Biochemist: The target is an XRE family transcriptional regulator, possibly just one domain of it: MQSVPPLKLSAARNNAGLTQKEAAEKLGISYQTLSQYERNPSGVKLGMLQKMSELYGIPIEFIFFK

The starting binder is an antibody Fv: VH: EVKLVESGGGLVKLGGSLKLSCAASGFTYNHDLISWVRQTPEKRLELVAAIDLLNDKIYYPDTVKGLFTISRDNAKNTLYLQMSRLKSEDTALYYCTRDSIYTSSSRFKSYWGQGTSVTVSS VL: DIVLTQSTSSLSASLGDRVTITCRASQDVYPFLSWYQQRPDGTVKLLIYYTIFLASGVPSRFSGSGSGTDYSLTITNLEQEDIATYFCQQSRGKFYLTFGGGTKLEIK

Folding the sequences together gives this model.
């Protein structure tokens, strides 16, 4: 995997043109859960990051937090 | 394979109207962003309309808002650009583009048609 | 609007050369910067997306780099088929696409 500076999850969602409500519905979670993920991305599990990468149309490398 | 064929360009008088078509084949579902991009005689590229096929969210830059309208016919897999009150600055080669958005970097593709020419005469 | 400036409008180089084309954005667009090739016949092809990723079918002698407001496209081992005009394009905000003015590459 090519190492890149990460983006905020909210920036990736906004670039995809999705509101928190729209994104949460498509990810199968509550928008409160998505809001928590956006505030504290280091706790987001890889499976959810993969779903976000798919939904937002951005390579996972940009949203992978170490 | 995605192919895009634009049509409907031509010579039109100031203040006139034209309707451009973008026929697509090799459909890539959901996350596609389809755009109309024009290239002016000065070779500058400008977005004039975009639609997200997943959400039907549409964007027009201020320069054409209220003058151009994007629409689609899903049965024909065709998008349209209705242009109204045409001005000399609307003279350009009009491209239809389709961005296929997927979950990995290896799947991102951007397809451009060959363009259809619009000339607005005084 | 986000303005993209390609300060060099025309560039001449020899076959086999390394060339670098630059693009400056009026604000931070990272990583939403792409590069397109427009051939003399008008055909447009994506080369680089998200600053660094090579599009399918594009030779590895093309590469992209940059961050913040400063971006570059590098072509190594220049070939005759690389005669084209190169445009940068930003997609921050998905629908808010703007393009640089282009850099025409000529082989001398």

Where does it sit?

Structural biologist: The structures and the binding outcomes judged from them are all computed, not measured. Numbering is sequential along each chain. VL covers a hydrophobic patch that includes target Leu7, Ile58, Pro59 and Phe62, and its CDR-L3 meets target Asn15 and Ala16. CDR-H3 lies near target Glu54 and Gly57, while VH Lys57 forms a salt bridge with target Glu22.

Biochemist: What does VL p.Gly93Gln do?

Structural biologist: It is predicted to improve binding, and this variant becomes the baseline. In CDR-L3, Gly93 makes a backbone hydrogen bond to target Asn15, which Gln93 only grazes. However, the backbones of VL Ser91 and Arg92 now both bond to that asparagine. The gain may come from how the loop sits once a flexible glycine is replaced.

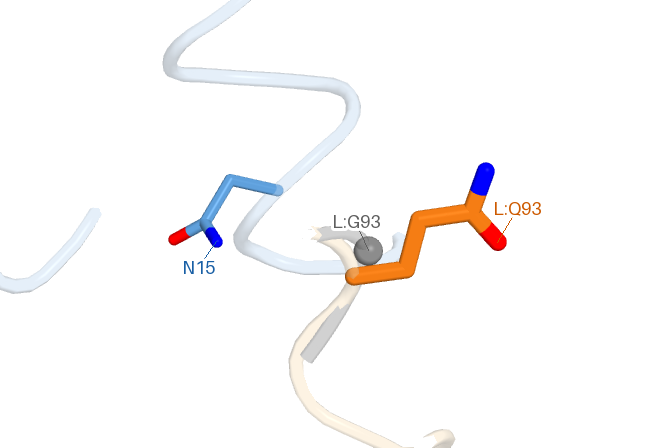
VL p.Gly93Gln beside target Asn15, with the old side chain in gray, the new one in orange and the target in blue. Only one of the repeated predictions is pictured each time, with dashes for its possible hydrogen bonds; some don't hold up in repeat predictions, and the text doesn't count them.

Biochemist: What about VH p.Ile101Val + VL p.Tyr30Trp + VL p.Phe32Leu + VL p.Tyr50Phe?

Structural biologist: Predicted affinity falls, so the baseline stays. VH Val101 keeps target Gly57 and adds Pro59, and VL Trp30 rests on target Val4 and Pro5, where tyrosine only brushes Val4 and Phe62. But VL Leu32 loses target Leu7 and Ile58, keeping only Asn15, and VL Phe50 loses target Ile58 and the hydrogen bond to the Gly57 backbone. Thinner hydrophobic coverage is a plausible cause, though no single mutation can be blamed.

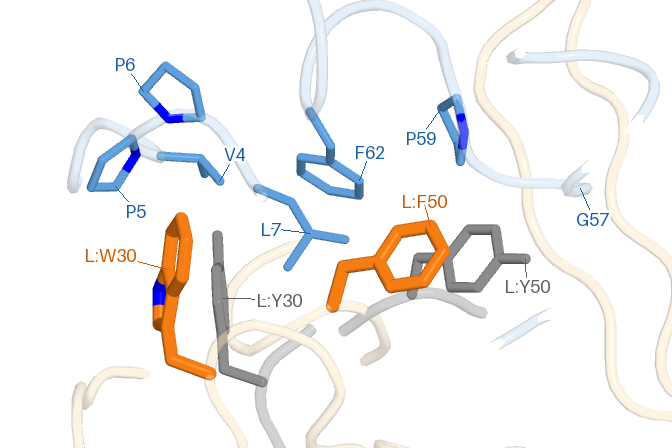
VL p.Tyr50Phe and VL p.Tyr30Trp, with target Val4, Pro5, Gly57, Pro59 and Phe62.

Biochemist: And VH p.His31Tyr?

Structural biologist: Computed binding is about the same. Neither ring makes a lasting target contact from this CDR-H1 position here, which fits the indifference. Histidine stays.

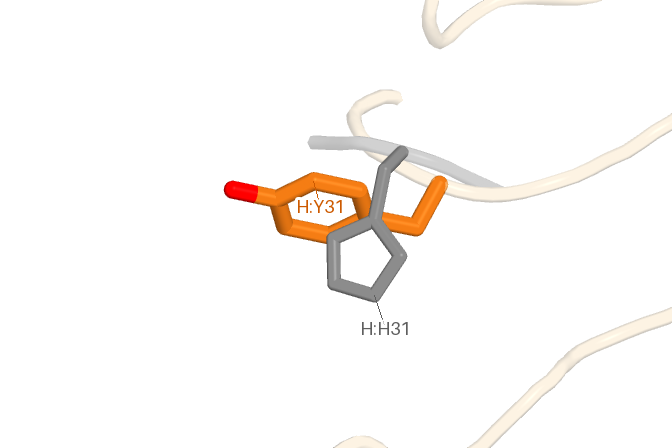
VH p.His31Tyr, with no target residue near enough to draw.

Biochemist: How does VL p.Lys94Gly fare?

Structural biologist: Predicted affinity is essentially unchanged, and the mutation is not kept. Lys94 in CDR-L3 lies against target Ala16 and hydrogen-bonds to the backbones of Asn15 and Ala16. Glycine retains only a faint touch on Asn15. The contacts don't explain why that loss is tolerated.

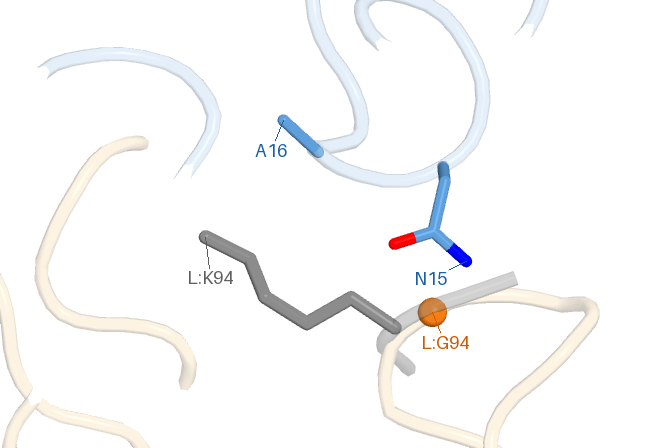
VL p.Lys94Gly next to target Asn15 and Ala16.

Biochemist: What happens with VH p.Leu54Gln + VL p.Tyr50Asn + VL p.Phe53Trp + VL p.Ser91Thr?

Structural biologist: Computed binding goes down, and the set is dropped. VH Leu54 in CDR-H2 leans on target Lys26 and Leu55, whereas glutamine finds no stable partner. VL Asn50 keeps target Phe62 but gives up Ile58, Pro59 and the bond to Gly57. VL Trp53 preserves the packing on target Phe62, and VL Thr91 the backbone bond to target Asn15. The lost nonpolar packing may be responsible, but these mutations aren't separated.

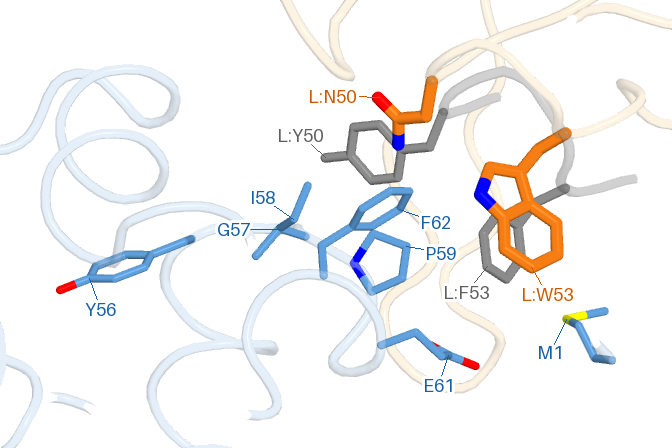
VL p.Tyr50Asn and VL p.Phe53Trp, with target Gly57, Ile58, Pro59 and Phe62.

Biochemist: And VL p.Tyr50Lys alone?

Structural biologist: Predicted binding holds about level, and tyrosine stays. Lysine at this CDR-L2 position loses the hydrogen bond to target Gly57 but still lies along Ile58, Pro59 and Phe62. Its long aliphatic stem probably stands in for the ring, which suggests that the bond is dispensable.

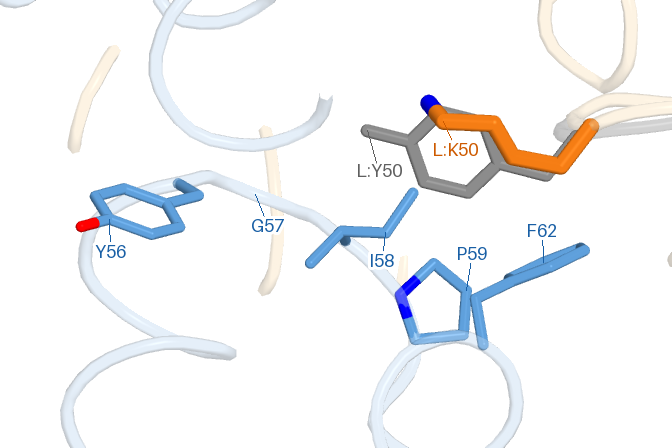
VL p.Tyr50Lys against target Gly57, Ile58, Pro59 and Phe62.

Biochemist: What of VH p.Asn55Ile + VH p.Thr103His + VL p.Tyr30Met + VL p.Phe32Asp?

Structural biologist: Predicted binding is far weaker, so the baseline stands. The variant can't be placed reliably on the target, leaving its contacts unknown. In the baseline, VH Asn55 and VL Tyr30 make only glancing contacts, VH Thr103 meets target Glu54, and VL Phe32 covers target Leu7, Asn15 and Ile58. Burying an aspartate against that leucine and isoleucine could be costly, but any of the mutations may contribute.

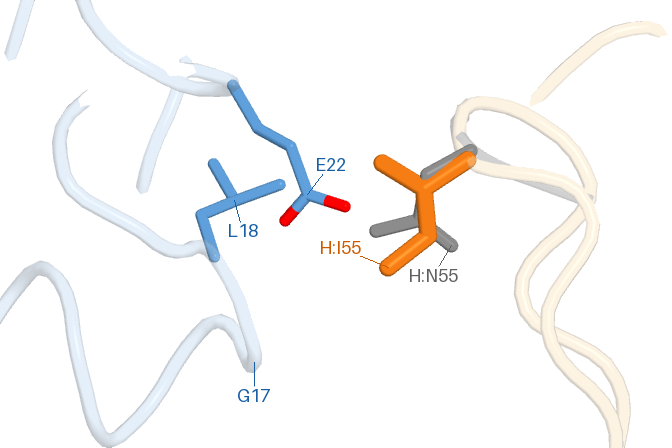
VH p.Asn55Ile, with the variant laid onto the baseline's pose near target Gly17, Leu18 and Glu22.

Biochemist: What does VL p.Phe32Tyr give?

Structural biologist: Computed binding is much as before, and phenylalanine is retained. Both rings reach from CDR-L1 to target Leu7, Asn15 and Ile58, so the hydroxyl seems to be accommodated on this baseline without adding anything.

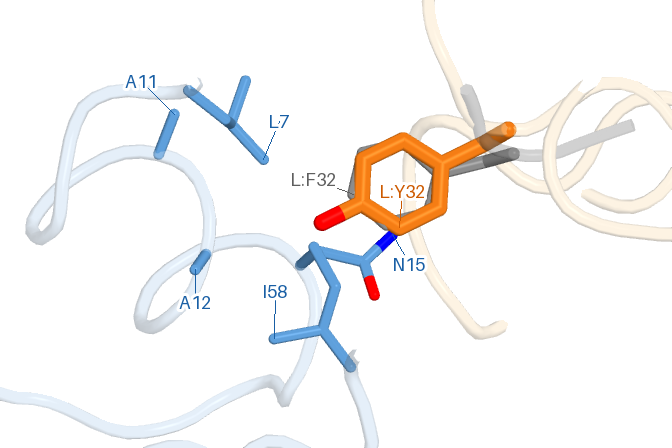
VL p.Phe32Tyr among target Leu7, Ala11, Asn15 and Ile58.

Biochemist: And its neighbor, with VL p.Pro31Ile?

Structural biologist: Predicted affinity rises sharply, making this the baseline. Proline touches only target Phe62, while isoleucine spans Val4, Leu7 and Phe62. The branched hydrocarbon probably fills nonpolar space that proline can't reach. Elsewhere, VL Tyr30 settles onto target Leu7 and Ala11, and VH Thr103 gains a hydrogen bond to target Glu54, although VH Ile101 leaves target Gly57.

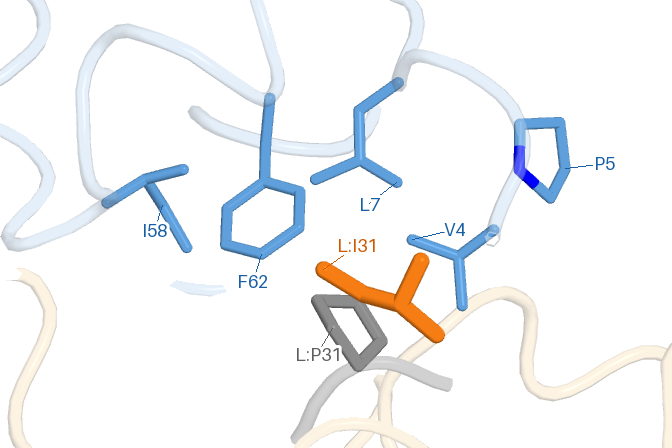
VL p.Pro31Ile with target Val4, Pro5, Leu7, Ile58 and Phe62.

Biochemist: How does VL p.Ile31Thr compare?

Structural biologist: It is predicted to impair binding, so isoleucine stays. Threonine gives up target Val4, Leu7 and Phe62 and merely skims Pro5. VL Tyr30 loses target Leu7, VL Tyr50 trades target Pro59 for Leu7, and VH Ile101 regains target Gly57. Threonine is also branched, so size and hydrophobicity appear to be what count.

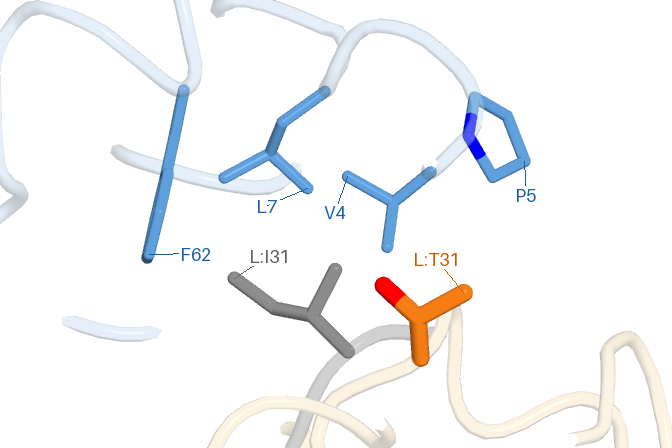
VL p.Ile31Thr with target Val4, Pro5, Leu7 and Phe62.

Biochemist: What about VL p.Arg92His?

Structural biologist: Computed binding goes down steeply, and arginine stays. Both residues make the CDR-L3 backbone hydrogen bond to target Asn15. VH Thr103 loses target Ile58, while target Gly57 regains packing from VH Ile101 and a hydrogen bond from VL Tyr50. These changes don't account for so large a drop.

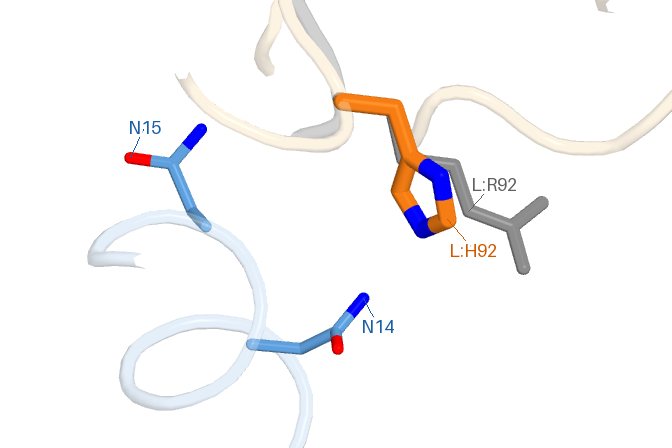
VL p.Arg92His beside target Asn14 and Asn15.

Biochemist: And VL p.Tyr50Glu?

Structural biologist: Predicted affinity falls a long way, and the variant is set aside. Tyrosine rests on target Pro59 and Phe62, but glutamate hardly reaches those residues, Gly57 or Ile58. The binder shifts, and VH Thr103 loses its bond to target Glu54 and its packing on Gly57 and Ile58, though VL Lys94 gains a bond to target Ala16. Since lysine is tolerated on an earlier baseline, negative charge may be the trouble, on a nonpolar surface close to target Glu61.

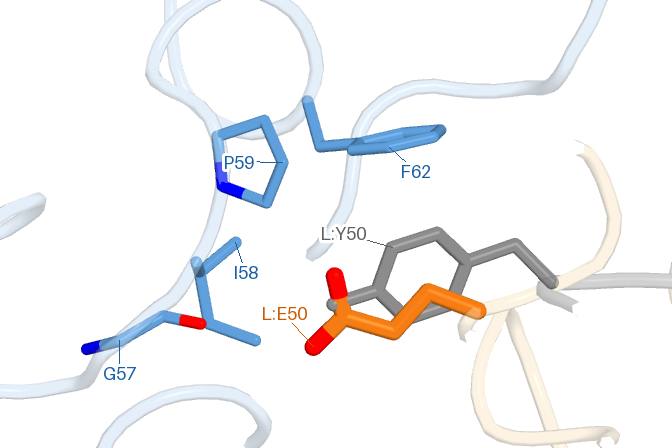
VL p.Tyr50Glu with target Gly57, Ile58, Pro59 and Phe62.

Biochemist: How does VL p.Tyr30Asp come out?

Structural biologist: Predicted binding is weaker, so the baseline holds. Tyrosine in CDR-L1 covers target Leu7 and Ala11, while aspartate keeps only Leu7, and VL Ile31 slips off target Val4. A short, charged side chain is probably a poor partner for this greasy surface.

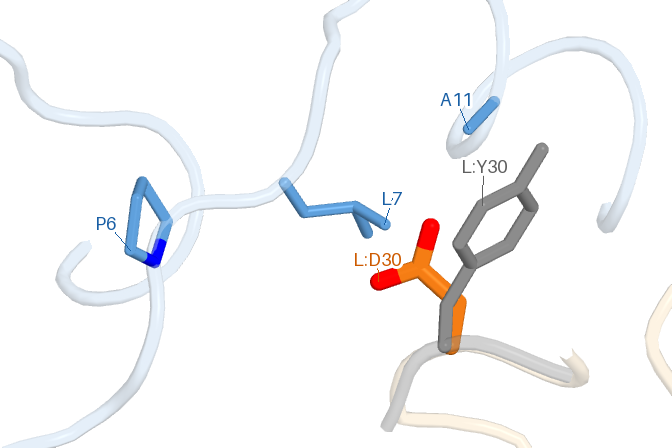
VL p.Tyr30Asp near target Pro6, Leu7 and Ala11.

Biochemist: What about VH p.Asn55Thr + VH p.Lys109Asp + VL p.Tyr30Leu + VL p.Tyr96Phe?

Structural biologist: Computed binding goes up, and all four enter the baseline. VH Thr55 in CDR-H2 sits against target Lys26, where asparagine only brushes Ala16, Leu18, Lys26 and Leu55. VL Leu30 loses target Ala11 but gives Leu7 a nonpolar partner. VH position 109 and VL position 96 have no persistent target contact before or after. VL Phe53 also gains target Val4, and VL Tyr50 loses target Pro59. The credit belongs to the set as a whole.

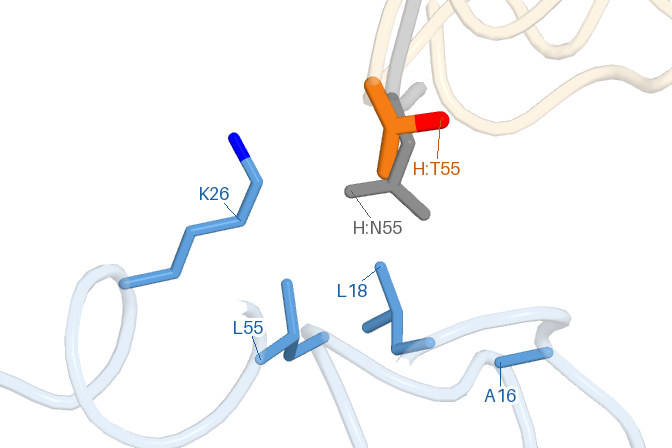
VH p.Asn55Thr with target Ala16, Leu18, Lys26 and Leu55.

Biochemist: And VL p.Phe32Tyr on this baseline?

Structural biologist: Here it is predicted to impair binding, and it isn't kept. Tyrosine holds target Leu7 and Asn15 but loses Ile58, which VL Tyr50 picks up. VL Ile52 comes off target Gln2 and Ser3, and VL Phe53 off target Val4. With its CDR-L1 neighbors changed, there may be less room for the hydroxyl, so a mutation that is neutral in one setting need not stay neutral.

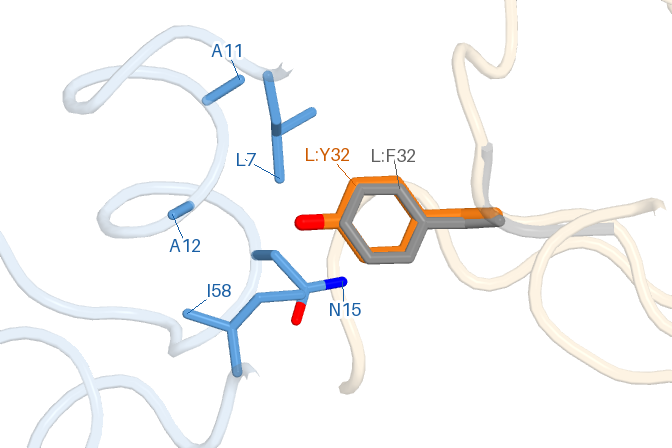
VL p.Phe32Tyr with target Leu7, Ala11, Ala12, Asn15 and Ile58.

Biochemist: Which design is best overall?

Structural biologist: The one carrying VH p.Asn55Thr + VH p.Lys109Asp + VL p.Tyr30Leu + VL p.Pro31Ile + VL p.Gly93Gln + VL p.Tyr96Phe. Its predicted binding is far stronger than the starting design's, and its interface is modelled with confidence.

Its sequence is: VH: EVKLVESGGGLVKLGGSLKLSCAASGFTYNHDLISWVRQTPEKRLELVAAIDLLTDKIYYPDTVKGLFTISRDNAKNTLYLQMSRLKSEDTALYYCTRDSIYTSSSRFDSYWGQGTSVTVSS VL: DIVLTQSTSSLSASLGDRVTITCRASQDVLIFLSWYQQRPDGTVKLLIYYTIFLASGVPSRFSGSGSGTDYSLTITNLEQEDIATYFCQQSRQKFFLTFGGGTKLEIK

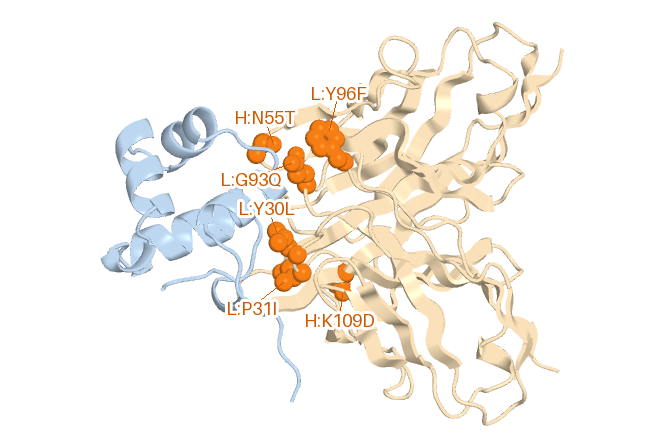
The whole final complex, with the target in pale blue, the binder in pale orange and side chains that differ from the start as orange spheres.

Biochemist: So what does this target want from a binder?

Structural biologist: The predictions favor nonpolar coverage of target Val4, Leu7, Ile58 and Phe62. The clearest gain is isoleucine at VL 31, flanked by a hydrophobic residue such as leucine at VL 30 and phenylalanine at VL 32. VL 50 suits tyrosine, with lysine tolerated on an earlier baseline, and VL Ile52 and Phe53 extend the cover toward the target's N-terminus. In CDR-L3, they favor backbone hydrogen bonds to target Asn15, with glutamine over glycine at VL 93 and arginine over histidine at VL 92.

On the VH side, the best model pairs Leu54 with target Leu55, Thr55 with target Lys26, Lys57 with target Glu22, Thr103 with target Glu54 and Ser106 with target Glu61, though none of these is tested alone.

The predictions disfavor acidic residues at VL 30 and 50, and possibly at VL 32, along with proline or threonine at VL 31 and, in the final setting, tyrosine at VL 32.